The target was primosomal replication protein N, from Pseudomonadota.

Target sequence: MPDNRVVLSGQIVALDPLRFTPAGIPALNLTLGHRSKQVEAGMEREVECEVNVMAMGDLAQQTSRCKIGDGLNVQGFLAKKSRNSSHLVLHANRIELTDSYS

Starting binder sequence: SEEEKKILKEIDWFWFDLMNADSAEEFKLNLKDFLDFYAKYPALSKRYRKYYKYTYEEIVENKGELLKEVIKELSPEQLKALEEIKNQ

Here is the predicted structure of the unmutated complex.
């Protein structure tokens, strides 16, 4: 199976209310704000971006208790935001709360 | 059954696509696919009627203005499916 694995840390900058699919599965959309310094082609660059994150099931339920400003480490895979979208979403399969000052 | 699990998963997938559409064009395409899927499996659509009705109600609540615009571009078969879902 081809790799599709992303790990990203950041802070919650937007947190939607917990929602439920027609089958009753919890679904949560949030926006993770990321800032770091990375090395690219031997040169340091600052990276700042906001990434849409989606969680399902128990992960969504647990993460819905977070608040704006909380730090998260998110692991998951990239997919289109919707079938016909040009935008990507990070589909989380693991989320860890980090120190809000980290 | 495996077929029923696939259908239920597809209904959840359509809900997800409709709620997360970024433009009127994307919403239109997703809505057309949703209605076509409803029409494709009449026995299962009857069985899972409440799931389709829930998705319709979510569209009205969260995408009502887009629905009004897109409804003009639905085929007769798609309009029939929409009315069936809306009414039960």
């Amino acid at each position: 199976m081809p790799d599709n694995r992303v790990v990203l840390s950041g802070q919650i900058v937007a947190l939607d209310p917990l929602r439920f699919t027609p089958a009753g599965i919890p679904a949560l959309n949030l926006t993770l704000g990321h800032r770091s310094k990375q090395v690219e082609a031997g040169m340091e660059r600052e990276v700042e971006c906001e990434v849409n994150v989606m969680a399902m099931g128990d992960l969504a339920q647990q993460t819905s208790r977070c608040k704006i400003g909380d730090g998260l480490n998110v692991q998951g895979f990239l997919a289109k935001k919707s079938r016909n979208s040009s935008h990507l979403v990070l589909h989380a399969n693991r989320i860890e709360l980090t120190d809000s000052y980290s | 059954s495996e077929e029923e699990k696939k259908i239920l998963k597809e209904i959840d997938w359509f809900w997800f696509d409709l709620m997360n559409a970024d433009s009127a064009e994307e919403f239109k395409l997703n809505l057309k696919d949703f209605l076509d899927f409803y029409a494709k499996y009449p026995a299962l659509s009857k069985r899972y009627r409440k799931y389709y009705k829930y998705t319709y109600e979510e569209i009205v609540e969260n995408k009502g203005e887009l629905l009004k615009e897109v409804i003009k571009e639905l085929s007769p078969e798609q309009l029939k499916a929409l009315e069936e879902i809306k009414n039960q």

All structures and binding effects described here were predicted by computer, not measured.

The first trial swapped tryptophan 15 to valine and aspartate 17 to glutamine in the binder's first helix. Trp15 had covered target Arg19 through Pro22 and Ala27, while Asp17 lay against target Ser82 and Arg83, hydrogen-bonding to the latter's backbone. Predicted affinity fell sharply. No reliable complex emerged, so neither swap's effect could be traced.

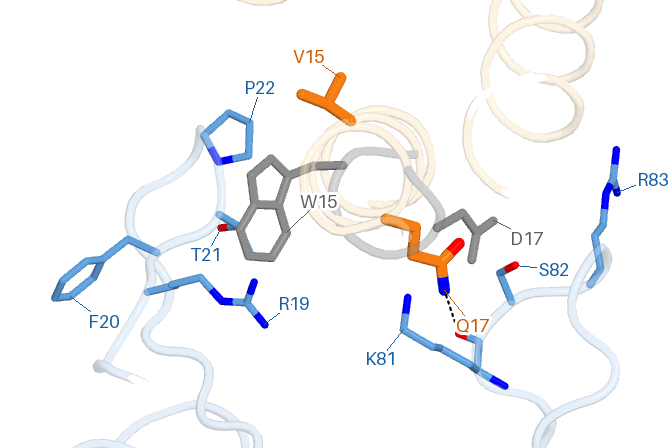
Tryptophan 15 to valine and aspartate 17 to glutamine near target Arg19 to Pro22 and Lys81 to Arg83, with old side chains gray, new ones orange and target residues blue. The close-ups each come from a single predicted structure, whose polar contacts are dashed; the text follows the consensus of the predictions, so the two can differ.

The next trial changed aspartate 22 to arginine and glutamate 58 to alanine. Asp22, in a binder loop, had a salt bridge to target Lys81, a hydrogen bond to Ser85 and contact with His87. Glu58, in the third helix, paired with target Arg19. Predicted binding was weaker. Both salt bridges vanished and the new arginine put positive charge beside Lys81, either of which could have hurt.

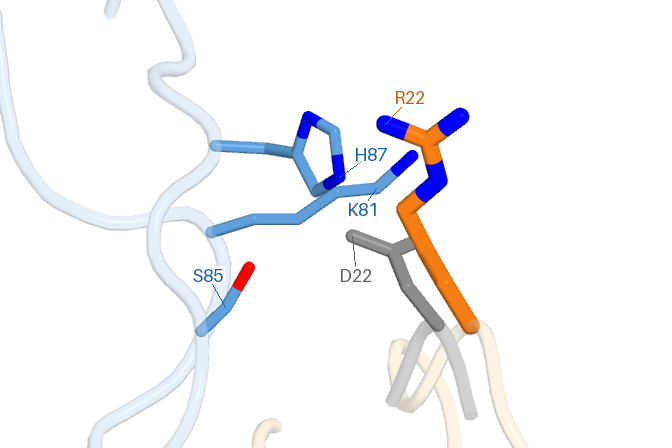
Aspartate 22 to arginine beside target Lys81, Ser85 and His87.

Isoleucine 11 to arginine was tried with aspartate 22 to glutamate. Ile11 had rested on target Pro22, and Asp22 paired with target Lys81. This design was predicted to bind more weakly. Glu22 kept the salt bridge, but Arg11 shifted to target Ala23 and binder Glu58 lost target Arg19. Preserving the charge at position 22 was apparently not enough.

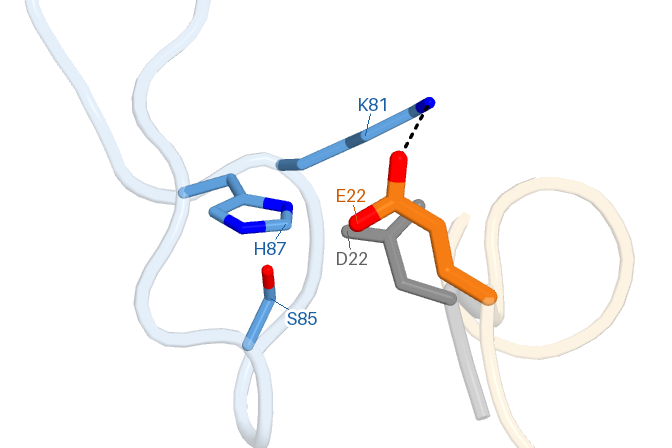
Aspartate 22 to glutamate near target Lys81, Ser85 and His87.

Isoleucine 11 to arginine was then paired with methionine 19 to tryptophan, replacing first-helix residues that touched target Pro22 and Arg19, respectively. The result was a large predicted loss. The binder could not be placed reliably; the bulky tryptophan may have fitted poorly, though its effect was not isolated.

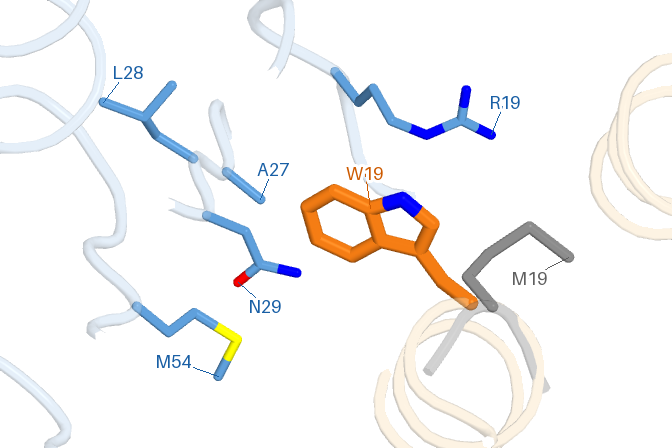
Methionine 19 to tryptophan near target Arg19, Ala27, Asn29 and Met54.

Another trial combined tryptophan 15 to valine with aspartate 33 to tyrosine. Trp15 covered the target strand around Thr21, and Asp33, in the second helix, had a salt bridge to target Arg83. Predicted affinity held about level. Val15 only grazed the strand, but Tyr33 lay against Arg83, binder Glu10 paired with that arginine, and binder Trp13 reached target Met54 and Met56. These contacts may have compensated, and the starting binder remained the working design.

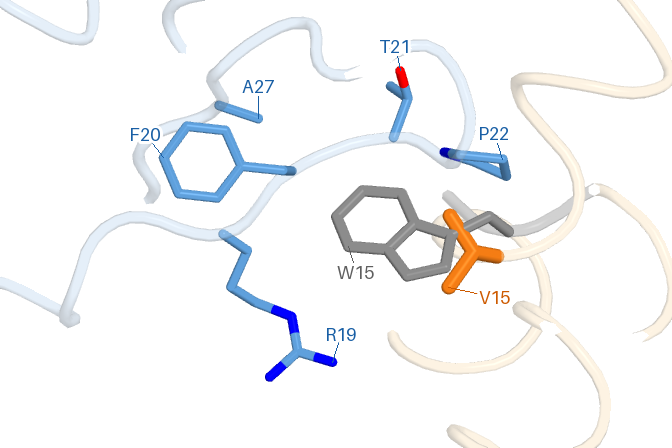
Tryptophan 15 to valine beside target Arg19 to Pro22 and Ala27.

Aspartate 22 to tyrosine came with tyrosine 54 to isoleucine. Asp22 had paired with target Lys81, while Tyr54, in the third helix, hydrogen-bonded to the backbone of target Phe20 and leaned on Thr21 and Pro22. Predicted affinity fell. Tyr22 hydrogen-bonded to target Asn52 and Lys81 but offered no negative charge, and Ile54 kept only Pro22. Losing the salt bridge or the backbone bond could explain the drop.

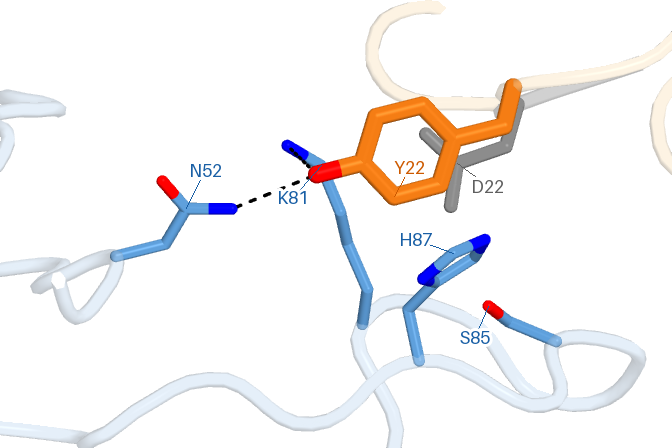
Aspartate 22 to tyrosine among target Asn52, Lys81, Ser85 and His87.

The following trial swapped tryptophan 15 to tyrosine and phenylalanine 16 to leucine. Trp15 had spanned target Arg19 through Pro22 and Ala27, and Phe16 touched target Met54 and His91. Predicted binding was stronger, and this became the working design. Tyr15 stayed on target Phe20, Thr21 and Pro22, Leu16 settled against Thr21 and Met56, and binder Trp13 took over Met54 and His91. The smaller pair may have let the helix sit more snugly on the strands.

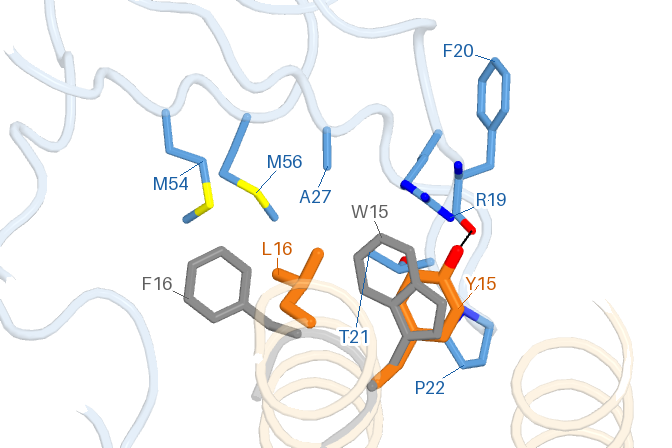
Tryptophan 15 to tyrosine and phenylalanine 16 to leucine near target Phe20, Thr21, Pro22, Met54 and Met56.

On that background came tryptophan 13 to aspartate, tyrosine 51 to serine and asparagine 62 to glutamate. Trp13 had contacted target Met54 and His91. In the third helix, Tyr51 lay on target Pro22 and Ala23, and Asn62 brushed Arg19. Predicted affinity rose, and all three swaps were kept. Glu62 formed a salt bridge with target Arg19, while Asp13 just reached Arg83 and Ser51 grazed Pro22. Extra negative charge near the arginines plausibly outweighed the lost aromatic packing.

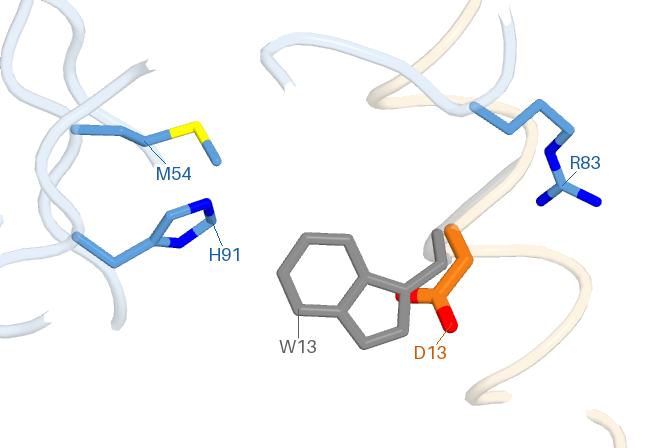
Tryptophan 13 to aspartate near target Met54, Arg83 and His91.

Three first-helix neighbours then changed: phenylalanine 14 to methionine, tyrosine 15 to lysine and leucine 16 to methionine. Phe14 had rested on target Arg83, Tyr15 covered Phe20 through Pro22 and hydrogen-bonded to the Phe20 backbone, and Leu16 touched Thr21 and Met56. Predicted binding was far weaker. No dependable arrangement was found, perhaps because flexible chains could not reproduce the shape of the rings and branched leucine.

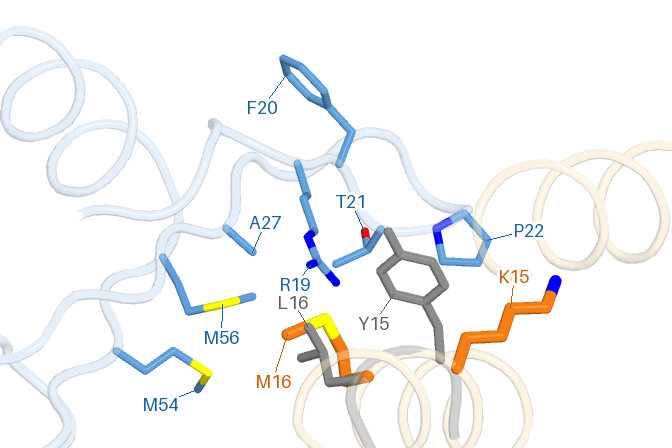
Tyrosine 15 to lysine and leucine 16 to methionine near target Phe20, Thr21, Pro22 and Met56.

Next came phenylalanine 14 to valine, aspartate 17 to proline and asparagine 30 to phenylalanine. Phe14 touched target Arg83, Asp17 held it by a salt bridge and a backbone hydrogen bond, and Asn30, in the second helix, hydrogen-bonded to target Ser82 and Asn84. Predicted affinity dropped steeply. Val14 lost contact, Pro17 kept only Ser82, and Phe30 lay on target Lys81, Ser82 and Ser85 without hydrogen bonds. This polar loop probably missed its partners, and proline may also have strained the helix.

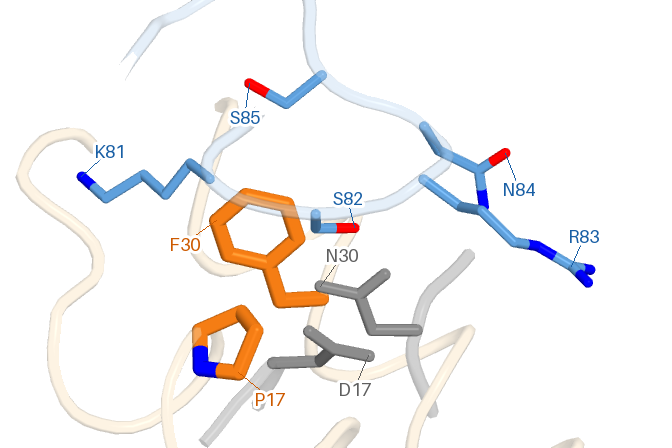
Asparagine 30 to phenylalanine and aspartate 17 to proline along target Lys81 to Ser85.

Phenylalanine 14 to valine was also tried with tyrosine 54 to alanine. Phe14 lay on target Arg83, and Tyr54 covered Phe20 through Pro22 and bonded to the Phe20 backbone. The design was predicted to bind much more weakly. Neither replacement stayed in contact, probably being too short, and a new hydrogen bond from binder Ser51 to the target Pro22 backbone did not compensate.

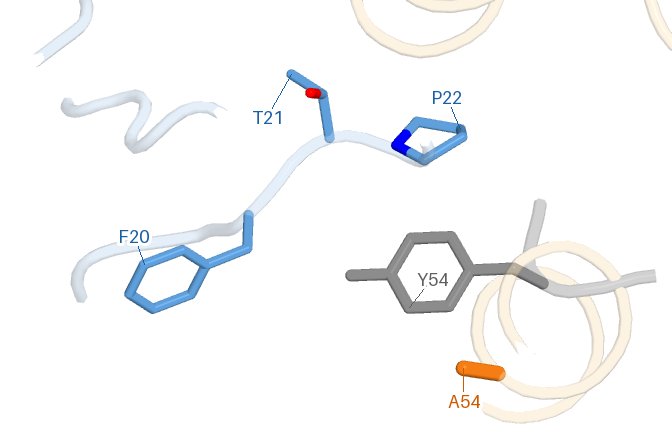
Tyrosine 54 to alanine beside target Phe20, Thr21 and Pro22.

A further trial swapped glutamate 26 to arginine, leucine 29 to asparagine and serine 51 to threonine. In the second helix, Glu26 had touched target Ser85 and Leu29 touched Asn84, while Ser51 grazed target Pro22. A large predicted loss followed. Arg26 hydrogen-bonded to target Ser86 and the Asn84 backbone, and Thr51 met Pro22, but Asn29 scarcely reached Asn84. Lost leucine packing, or positive charge beside an already basic loop, may have outweighed the new bonds.

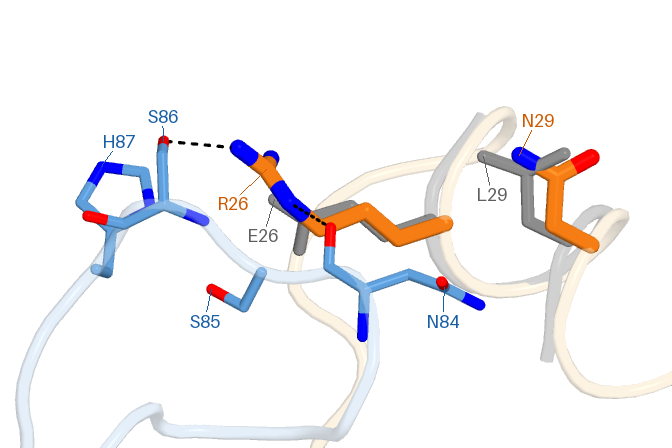
Glutamate 26 to arginine and leucine 29 to asparagine near target Asn84 to His87.

Back in the first helix came isoleucine 11 to leucine, aspartate 12 to glutamate and leucine 16 to phenylalanine. Ile11 had touched target Pro22, Asp12 hydrogen-bonded to Thr21 and the Ala23 backbone, and Leu16 met Thr21 and Met56. Predicted affinity fell a long way. Glu12 kept its bonds and Phe16 added target Ala27 and Met54, but Leu11 left the interface. The larger residues may have disturbed the helix's fit despite touching more of the target.

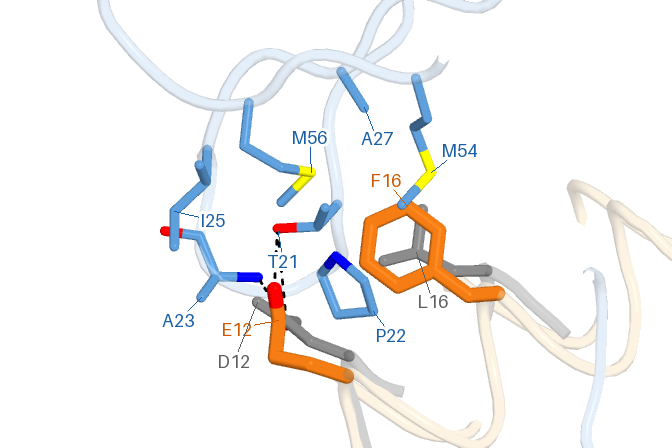
Aspartate 12 to glutamate and leucine 16 to phenylalanine near target Thr21, Ala23, Ala27, Met54 and Met56.

Alanine 21 to serine, in a binder loop, was combined with leucine 66 to tryptophan, in the third helix. Neither old residue had lasting contact with the target. The design was predicted to bind more tightly, and both swaps joined the working design. The new residues also stayed off the target, so contacts did not explain the gain.

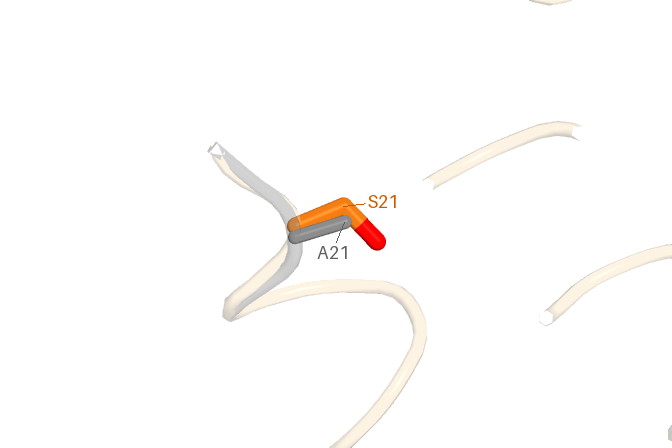
Alanine 21 to serine, with no target residue close enough to show.

Aspartate 36 to asparagine, arginine 47 to lysine and tyrosine 48 to isoleucine changed second- and third-helix residues that made no regular target contact. Predicted binding was much weaker. The replacements made none either, but binder Tyr54 lost target Pro22 and its bond to Phe20, and binder Asp33 lost its bond to target Asn84. The swaps may have shifted the helices supporting those residues.

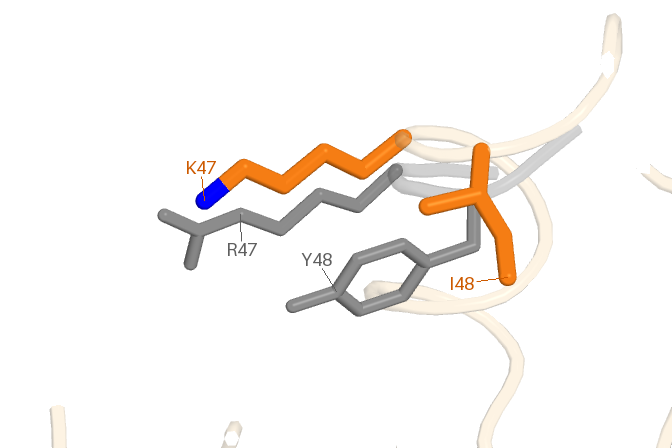
Tyrosine 48 to isoleucine and arginine 47 to lysine, with the old binder overlaid on the new pose and no target residue close enough to show.

Phenylalanine 14 to leucine was tried with lysine 68 to glutamate. Phe14 lay on target Arg83, whereas Lys68, in the third helix, was off the interface. Predicted affinity fell heavily. Leu14 only skimmed Arg83, and binder Leu29, Asn30 and Asp33 lost interactions with target Asn84. The ring may have helped organize the binder around this loop.

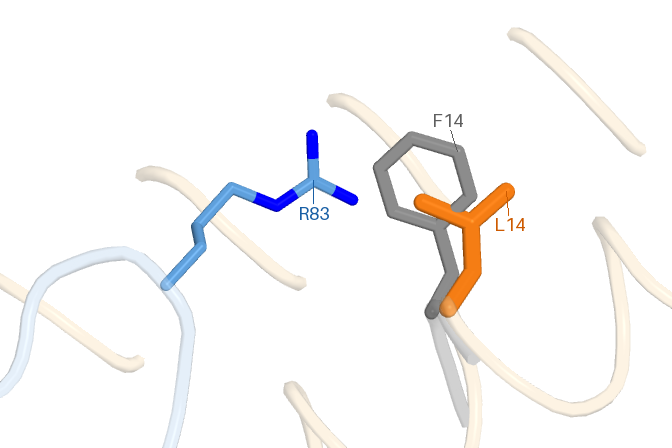
Phenylalanine 14 to leucine beside target Arg83.

Phenylalanine 14 to leucine was then paired with methionine 19 to phenylalanine. Phe14 rested on target Arg83, and Met19 brushed target Arg19. The predicted loss was large. Leu14 still touched Arg83 and Phe19 lay against Arg19, but binder Tyr54 lost target Pro22 and its Phe20 bond, and binder Asp33 lost its bond to target Asn84. Contact with Arg83 alone seemed insufficient to reproduce the fit of Phe14.

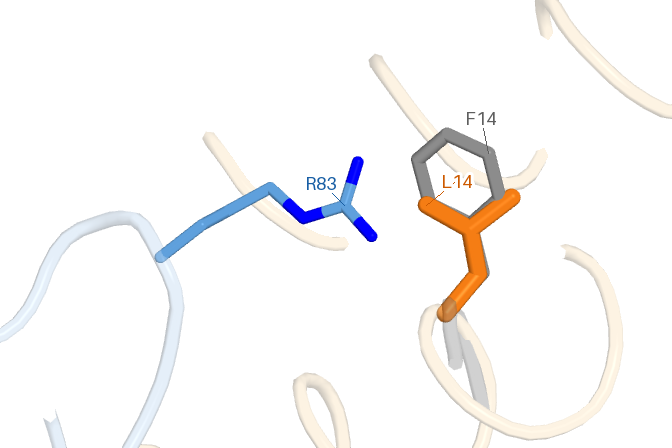
Phenylalanine 14 to leucine near target Arg83.

The best design carried tryptophan 13 to aspartate, tryptophan 15 to tyrosine, phenylalanine 16 to leucine, alanine 21 to serine, tyrosine 51 to serine, asparagine 62 to glutamate and leucine 66 to tryptophan. It had a confidently modelled interface and was predicted to bind far more tightly than the starting binder.

Final sequence: SEEEKKILKEIDDFYLDLMNSDSAEEFKLNLKDFLDFYAKYPALSKRYRKSYKYTYEEIVEEKGEWLKEVIKELSPEQLKALEEIKNQ

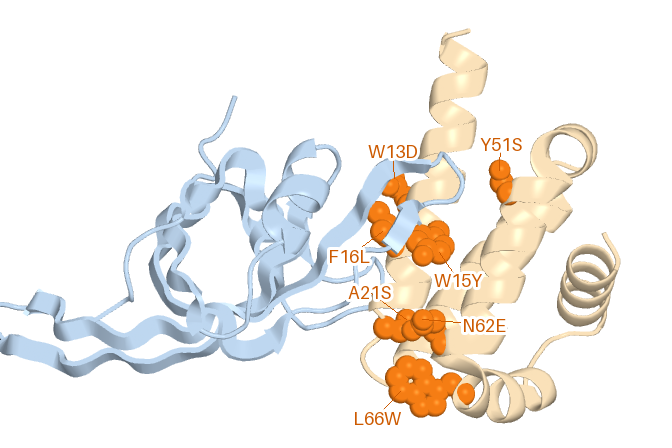
The final complex, with the target pale blue, the binder pale orange and side chains that differ from the start as orange spheres.

The predictions favored a binder that held two target regions. Around target Phe20 to Ala23, they favored tyrosines at binder positions 15 and 54, combining ring packing with hydrogen bonds to the Phe20 backbone. Ile11 supplied a nonpolar contact with target Pro22, Asp12 a short polar partner for Thr21 and Ala23, and Leu16 a medium-sized hydrophobic fit against Thr21 and Met56.

At the target loop from Lys81 to Ser85, they favored acidic and polar partners: Asp17 for Arg83, Asp22 for Lys81, and Glu26, Asn30 and Asp33 for hydrogen bonds to Ser82 or Asn84. Binder Leu29 added packing on Asn84, and Phe14 an aromatic face for Arg83. Every design that replaced Phe14 was predicted to bind far more weakly. Acids at binder positions 13 and 62 also accompanied a predicted gain, although the Glu62 salt bridge was not among the final contacts.

The predictions disfavored designs with added positive charge at the interface, proline at binder position 17, aromatic rings at 19 or smaller side chains at 54. Because swaps always came in groups, these preferences were inferences, and even residues away from the target could not be assumed safe to change.